Side-chain recognition between a nanobody and a Listeria DUF7674 protein

The target is a DUF7674 family protein from Listeria, possibly one domain of it: MELHYETINLTVDEIFPEINKYTKSSEQKKLSAELGDSPYFYFPALWMLLNLTLTEKDFNNTLRDRIFTFMEEMAISEDKRVVELVTVEMLEPIFGLDFETYQEVTKKFLLSHVKRFIKSKKSFLKSQIIYYDLINQLF

The starting binder is a nanobody (VHH): QVQLQESGGGLVQAGGSLRLSCKASGIIFFIKYMTWYRQAPGKERELVALIFRNGTAKTVDSVKGRFTISRDNVQNTVYLEMNNLKPEDTAVYYCNAFISFEFRNYWGQGTQVTVSS

Predicted starting complex, target first:
Amino acid sequence: MELHYETINLTVDEIFPEINKYTKSSEQKKLSAELGDSPYFYFPALWMLLNLTLTEKDFNNTLRDRIFTFMEEMAISEDKRVVELVTVEMLEPIFGLDFETYQEVTKKFLLSHVKRFIKSKKSFLKSQIIYYDLINQLF
Amino acid sequence: QVQLQESGGGLVQAGGSLRLSCKASGIIFFIKYMTWYRQAPGKERELVALIFRNGTAKTVDSVKGRFTISRDNVQNTVYLEMNNLKPEDTAVYYCNAFISFEFRNYWGQGTQVTVSS
Repeated sequence: MELHYETINLTVDEIFPEINKYTKSSEQKKLSAELGDSPYFYFPALWMLLNLTLTEKDFNNTLRDRIFTFMEEMAISEDKRVVELVTVEMLEPIFGLDFETYQEVTKKFLLSHVKRFIKSKKSFLKSQIIYYDLINQLF
Repeated sequence: QVQLQESGGGLVQAGGSLRLSCKASGIIFFIKYMTWYRQAPGKERELVALIFRNGTAKTVDSVKGRFTISRDNVQNTVYLEMNNLKPEDTAVYYCNAFISFEFRNYWGQGTQVTVSS
């Protein structure tokens, strides 16, 4: 799929109608109305939807897999703004998951490019005191 | 968890200036953007300005040209510079930080700004 920054909010709305069913993004909608649209206002809702698929037992494995596939599609985009968007809004938050969920995600659900990114970022974040503090706070 | 400490509020004459500060601490690496809101008595809380982690700033039209949001990455502090203040700017100003992996907003306790005519 060819993804472009200027239209990615429309693509997400089309591919993931579940966002409107399962998430309440009223604060993000208010931000868009007051400040103009930005993918950075929409993608927290997609992250919330992913988190529901990971933390609610048997919630929707098909939806989970679709979101990880979309993250892989974004990560390989030729549009560097799309790569930055997925990095900030979807990939970095993986390090904020509780340890059990983080292990499950990294072992089972990441596709090749996202997996490579997470491995490289984990090494960088281990050199940062924030990563160790976050892990301890979550366990 | 993130802690926000606001400061810089007070009483000023119309046409005057104030600079609000919001210092963030805790797991601040995951803050996606920080936002100033305000709430006047009997009114709903309203957005004022937002700044992304990369420094891109946005302000609502009602304060555009008078208010500027900025950040200091060394001190982990976000500022709201308010110029040409008007009585209608009187409100409690709240700092907010959004952390997407928790899908959670963190709020400061607010700082009072009072603009007398």

The site is largely helical. The binder's CDR2, with Tyr33 and framework Leu47, covers a hydrophobic patch around target Leu31, Leu35, Tyr40 and Phe41. CDR3 lies over target Pro44, Trp47 and Met48, while CDR1 reaches toward Val88, Glu92 and Leu125. Numbering is sequential along each chain, with no antibody scheme applied.

All structures and binding changes here are computed predictions, not experimental observations. Each step alters the baseline, the best design so far, and substitutions are always in the binder.

The first step changes Ile27 to Thr in CDR1, and predicted binding is essentially unchanged. The isoleucine only grazes target Leu134, and the smaller, more polar threonine finds no lasting partner. Binder Phe30 also loses touch with target Phe95, at no evident cost. The baseline stays.

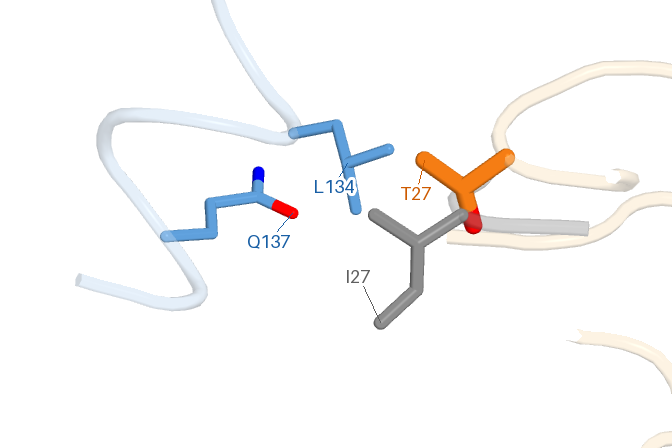
Ile27 to Thr near target Leu134 and Gln137, with the old side chain gray, the new one orange and target residues blue. These views use one predicted model apiece and draw its polar contacts as dashes; a bond that most other predictions lack is treated as absent in the text.

Changing Ile27 to Tyr leaves predicted affinity about level. The larger ring reaches target Asp133, but since neither shrinking nor enlarging this residue matters, it appears peripheral. Ile27 remains.

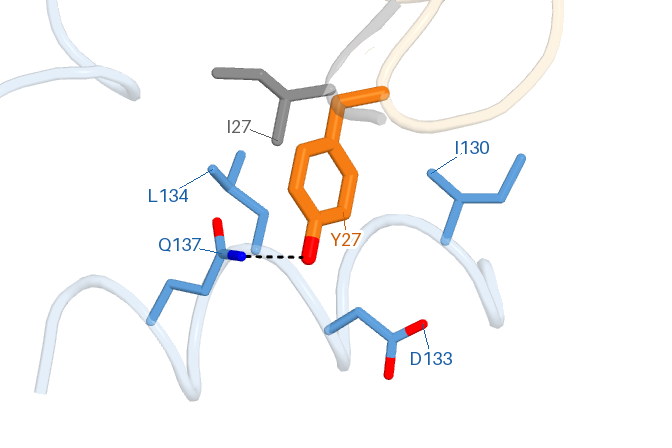
Ile27 to Tyr, with target Ile130, Asp133, Leu134 and Gln137.

Tyr33 to Leu, also in CDR1, brings a large predicted loss and is dropped. The tyrosine rests against target Leu31, whereas the variant cannot be placed reliably on the target. Leucine is also hydrophobic, so the ring's reach, flat shape or hydroxyl probably matters.

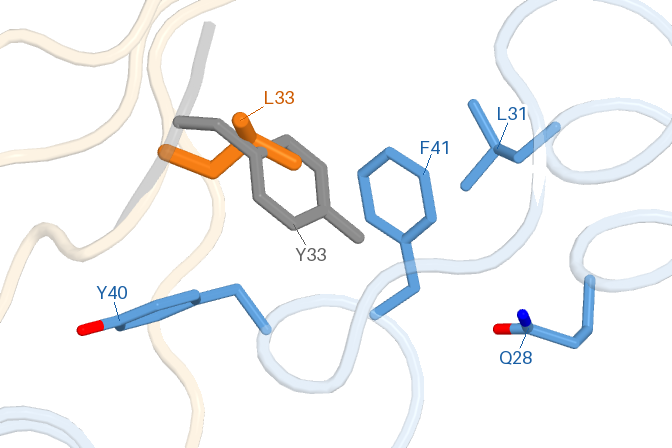
Tyr33 to Leu, with target Gln28, Leu31, Tyr40 and Phe41.

With Phe52 to Ile in CDR2, the design is expected to be a much weaker binder. The phenylalanine meets two target rings, Tyr40 and Phe41, and without it no dependable binding mode emerges. A branched aliphatic group is likely a poor match for these aromatic neighbors. Phe52 stays.

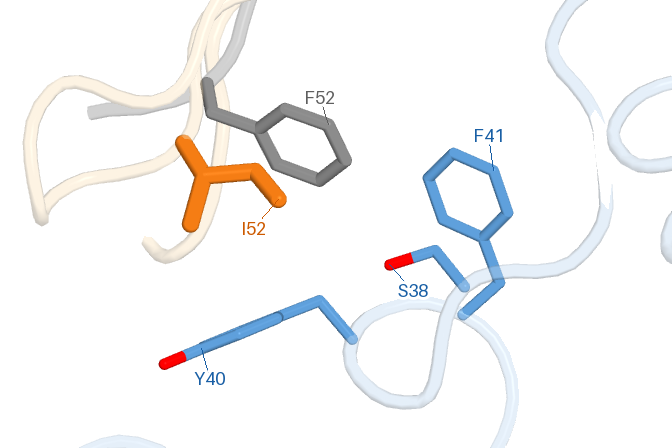
Phe52 to Ile, with target Ser38, Tyr40 and Phe41.

Leu50 to Val, nearby in CDR2, lowers predicted affinity and is set aside. Leucine fits among target Leu31, Leu35 and Phe41. The variant's placement is uncertain, but valine, one carbon shorter, plausibly fails to span this patch.

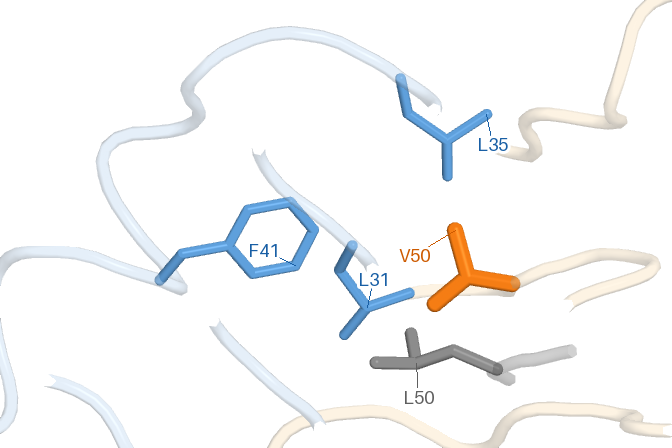
Leu50 to Val, with target Leu31, Leu35 and Phe41.

Leu50 to Asp, combined with Phe103 to Leu in CDR3, is predicted to bind far worse. Aspartate would bring a charge into the hydrophobic patch, and leucine removes a ring that lay against target Pro44 and Met48. The complex is poorly defined and the cost cannot be divided between the two. Neither is kept.

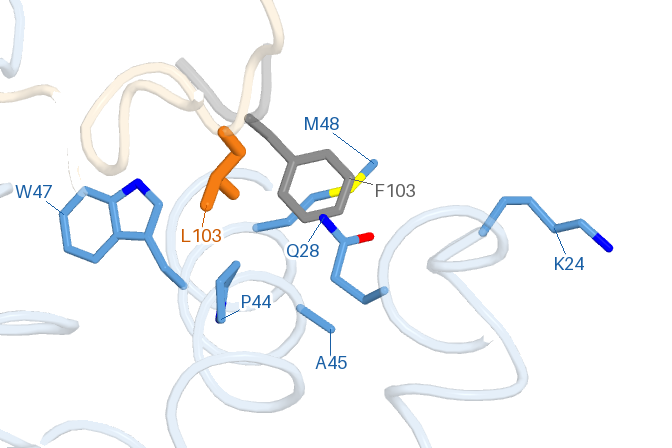
Phe103 to Leu, with the variant laid onto the earlier design's pose, near target Lys24, Gln28, Pro44, Ala45, Trp47 and Met48.

After Lys58 to Trp in CDR2, predicted binding is much the same. Lysine touches target Leu35 and Phe41, while tryptophan touches Glu34 and Leu35. Elsewhere, binder Phe30, Phe98 and Asn105 pick up target Gly96, Gln28 and Glu27, respectively. The contacts do not explain why these additions bring no benefit, and the baseline keeps lysine.

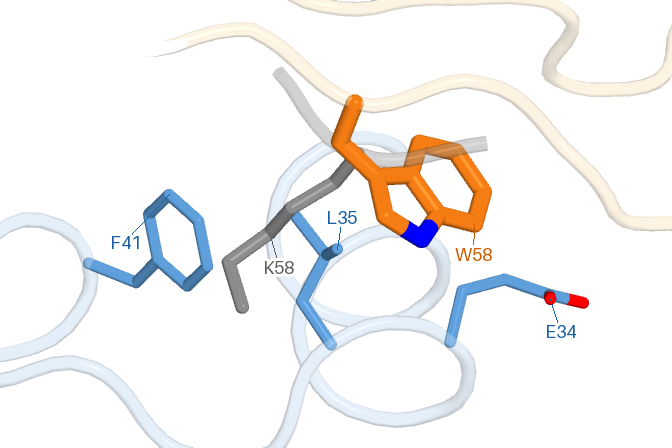
Lys58 to Trp, with target Glu34, Leu35 and Phe41.

Pairing Leu50 to Pro with Phe52 to Leu gives a large predicted loss. Both side chains covering target Phe41 change at once, and the binder's position becomes unresolved. Proline may distort the strand, and leucine lacks an aromatic face, so either could be responsible. Both are discarded.

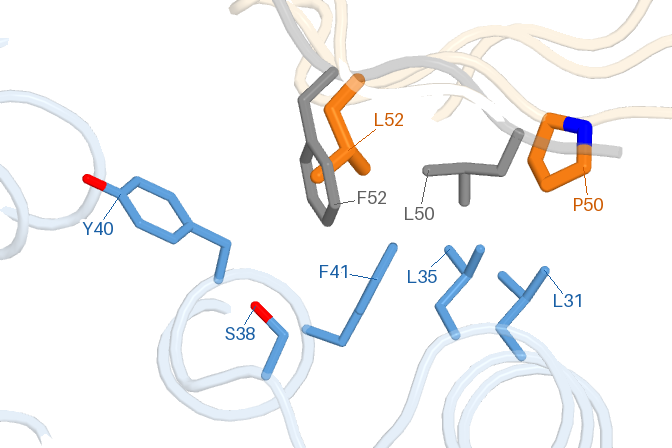
Leu50 to Pro and Phe52 to Leu, with target Leu31, Leu35, Ser38, Tyr40 and Phe41.

For Phe29 to Ile in CDR1 together with Phe52 to Met, predicted affinity is lower. The pair removes one ring from target Leu125 and another from Tyr40 and Phe41, leaving no trustworthy arrangement. This fits an aromatic preference at 52, though it isolates neither change. The baseline stands.

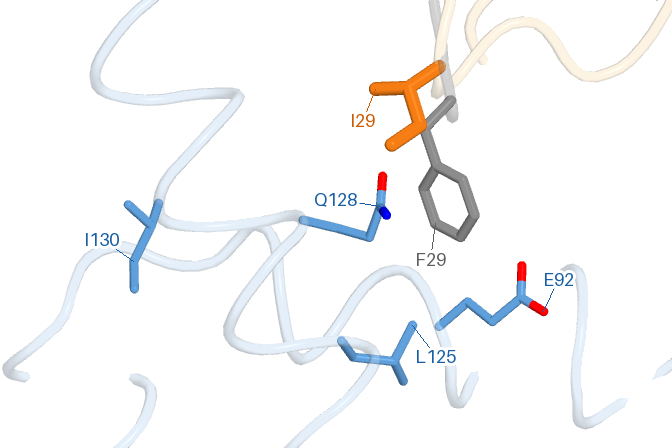
Phe29 to Ile, with target Glu92, Leu125, Gln128 and Ile130.

Leu50 to Arg sharply reduces predicted binding and is not retained. A long, charged side chain replaces the one nestled among target Leu31, Leu35 and Phe41, and the variant has no convincing fit. Alongside valine, this suggests that the position needs both nonpolar character and suitable size.

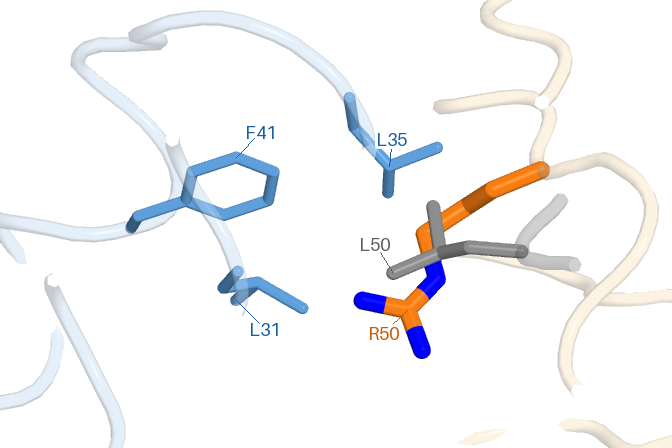
Leu50 to Arg, with target Leu31, Leu35 and Phe41.

Phe29 to Tyr yields a predicted gain and becomes the baseline. The ring keeps its contact with target Leu125 and adds Phe124, while the new hydroxyl offers a polar group, and the residue now hydrogen-bonds to Gln128. Binder Lys32 switches its salt bridge from target Glu92 to Glu89, and binder Asn54 gains a hydrogen bond to Glu84. Tyrosine seems to suit a spot where nonpolar and polar groups adjoin, although the neighboring adjustments may contribute.

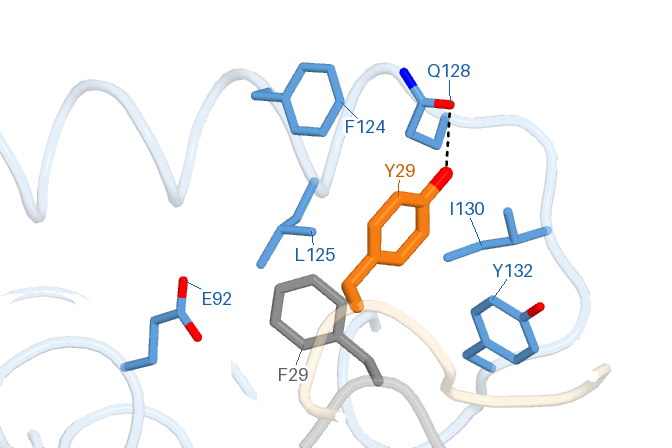
Phe29 to Tyr, with target Glu92, Phe124, Leu125, Gln128, Ile130 and Tyr132.

With Lys32 to Trp in CDR1, predicted affinity is much higher, and the substitution is carried forward. Lysine lay along target Val88 and Glu89, forming a salt bridge with the latter. Tryptophan sits among Pro44, Trp47, Glu89 and Pro93, and the binder shifts on the target. Binder Phe52 gains target Ser38, binder Asn54 touches and hydrogen-bonds to Tyr40, and binder Phe30 leaves Phe95. Proline and tryptophan rings are good partners for an aromatic face, and covering them is probably worth more than the lost ion pair.

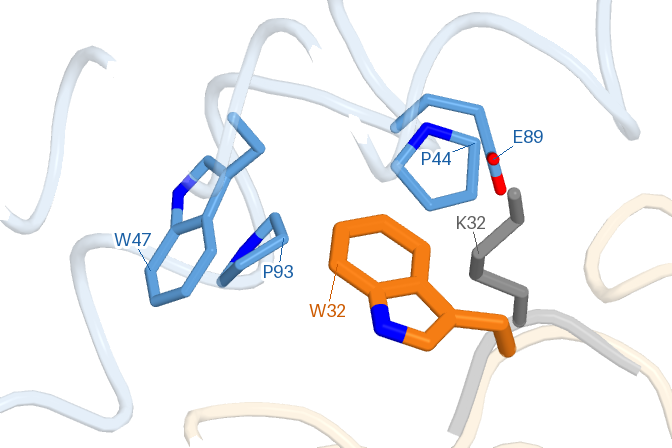
Lys32 to Trp, with the old binder laid onto the new pose, near target Pro44, Trp47, Glu89 and Pro93.

Trp32 to Tyr makes no appreciable difference to predicted binding, so tryptophan stays. Tyrosine keeps the same neighbors and adds a hydrogen bond to the target backbone at Glu89, while binder Asn54 settles against Glu84. A single ring apparently suffices here.

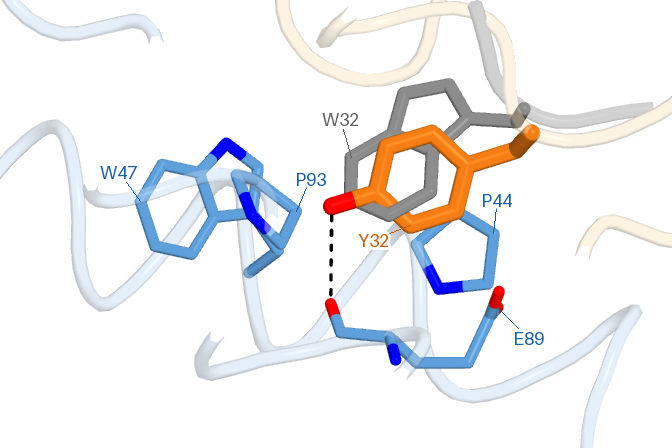
Trp32 to Tyr, with target Pro44, Trp47, Glu89 and Pro93.

Asn105 to Arg in CDR3 is predicted to bind about equally well and is not adopted. Asparagine only brushes target Glu27, whereas arginine lies against it and forms a salt bridge. Binder Leu50, however, loses target Leu31. That loss, or the cost of stripping water from the charges, may cancel any benefit.

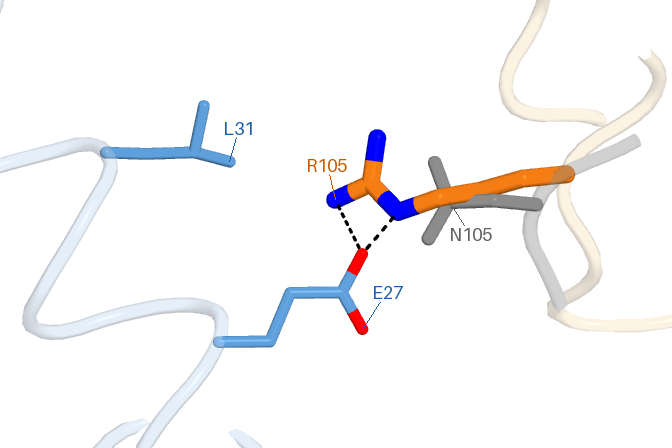
Asn105 to Arg, with target Glu27 and Leu31.

Phe52 to Val is expected to make a weaker binder. Phenylalanine spans target Ser38, Tyr40 and Phe41, but valine reaches only Tyr40. Binder Tyr33 also loses Phe41 and binder Trp32 loses Glu89, although binder Lys58 gains Phe41. The broad ring again appears the better cover for this surface, and it is retained.

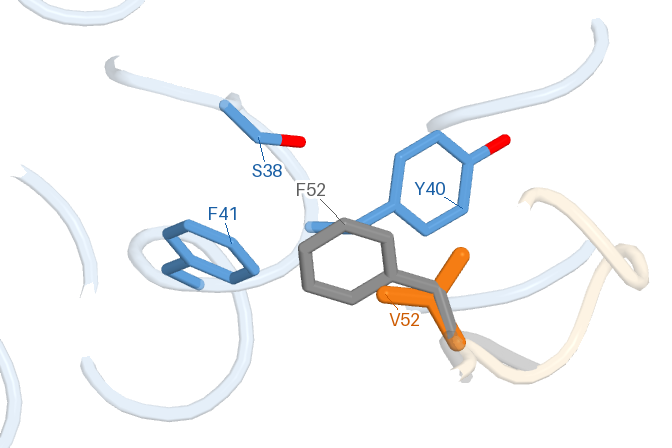
Phe52 to Val, with target Ser38, Tyr40 and Phe41.

Glu102 to Gly in CDR3 leaves predicted affinity roughly where it was. Either residue makes only a glancing contact with target Met48, suggesting that the glutamate contributes little. Binder Tyr33 and Leu50 lose target Leu31 without a clear penalty. The baseline is unchanged.

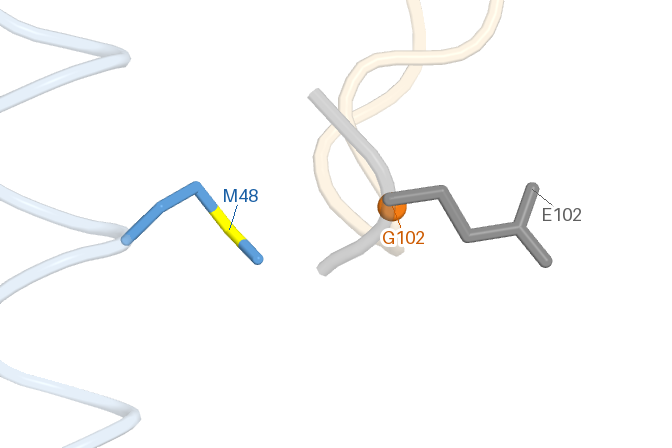
Glu102 to Gly, with target Met48.

When Trp32 to Phe is combined with Phe101 to Asn in CDR3, predicted binding is improved, and both are kept. Phenylalanine at 32 preserves the contacts with target Pro44, Trp47, Glu89 and Pro93. Phe101 had touched target Trp47 and Leu97, while the asparagine holds no persistent contact. These contacts do not explain the gain, and neither substitution can be credited alone.

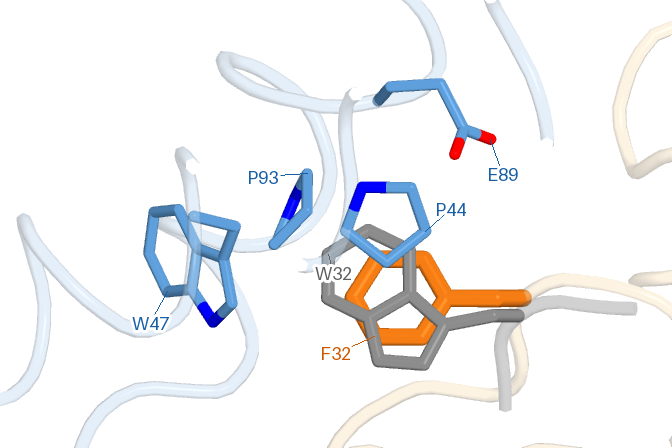
Trp32 to Phe, with target Pro44, Trp47, Glu89 and Pro93.

This is the best design overall. It carries Tyr29, Phe32 and Asn101, has a confidently modelled interface, and is predicted to bind far better than the start.

Its sequence is: QVQLQESGGGLVQAGGSLRLSCKASGIIYFIFYMTWYRQAPGKERELVALIFRNGTAKTVDSVKGRFTISRDNVQNTVYLEMNNLKPEDTAVYYCNAFISNEFRNYWGQGTQVTVSS

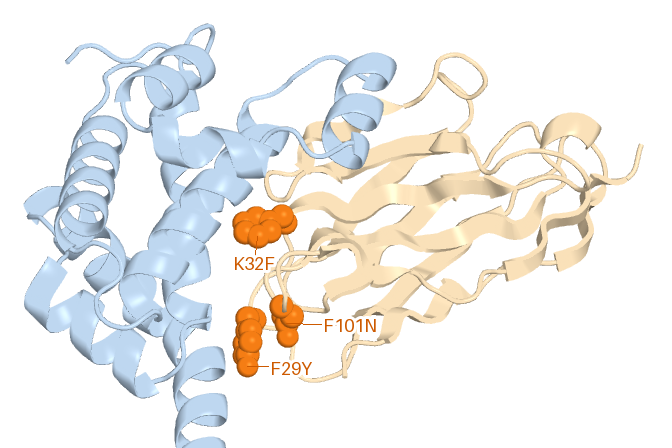
The final complex, with the target pale blue, the binder pale orange and the side chains that differ from the start as orange spheres.

Against this target, the predictions favor well-fitted nonpolar surfaces. Binder position 32 does best with an aromatic ring among target Pro44, Trp47 and Pro93. Tryptophan and tyrosine perform alike, and phenylalanine serves alongside Asn101. The patch around target Leu31, Leu35, Tyr40 and Phe41 favors Tyr33, Leu50 and Phe52 in the binder. Tyrosine is preferred to phenylalanine at 29, although its contacts are not among those defining the final interface. Binder Phe98 and Phe103 on target Pro44, Arg53 paired with Glu92, and Asn54 bonded to Tyr40 and Glu84 also support the modelled complex, but none is tested alone.

The predictions argue against aliphatic replacements for the rings at 33 and 52, and against shortening or charging position 50. Positions 27, 58, 102 and 105 tolerate the substitutions tried, but an extra contact or salt bridge there brings no predicted gain.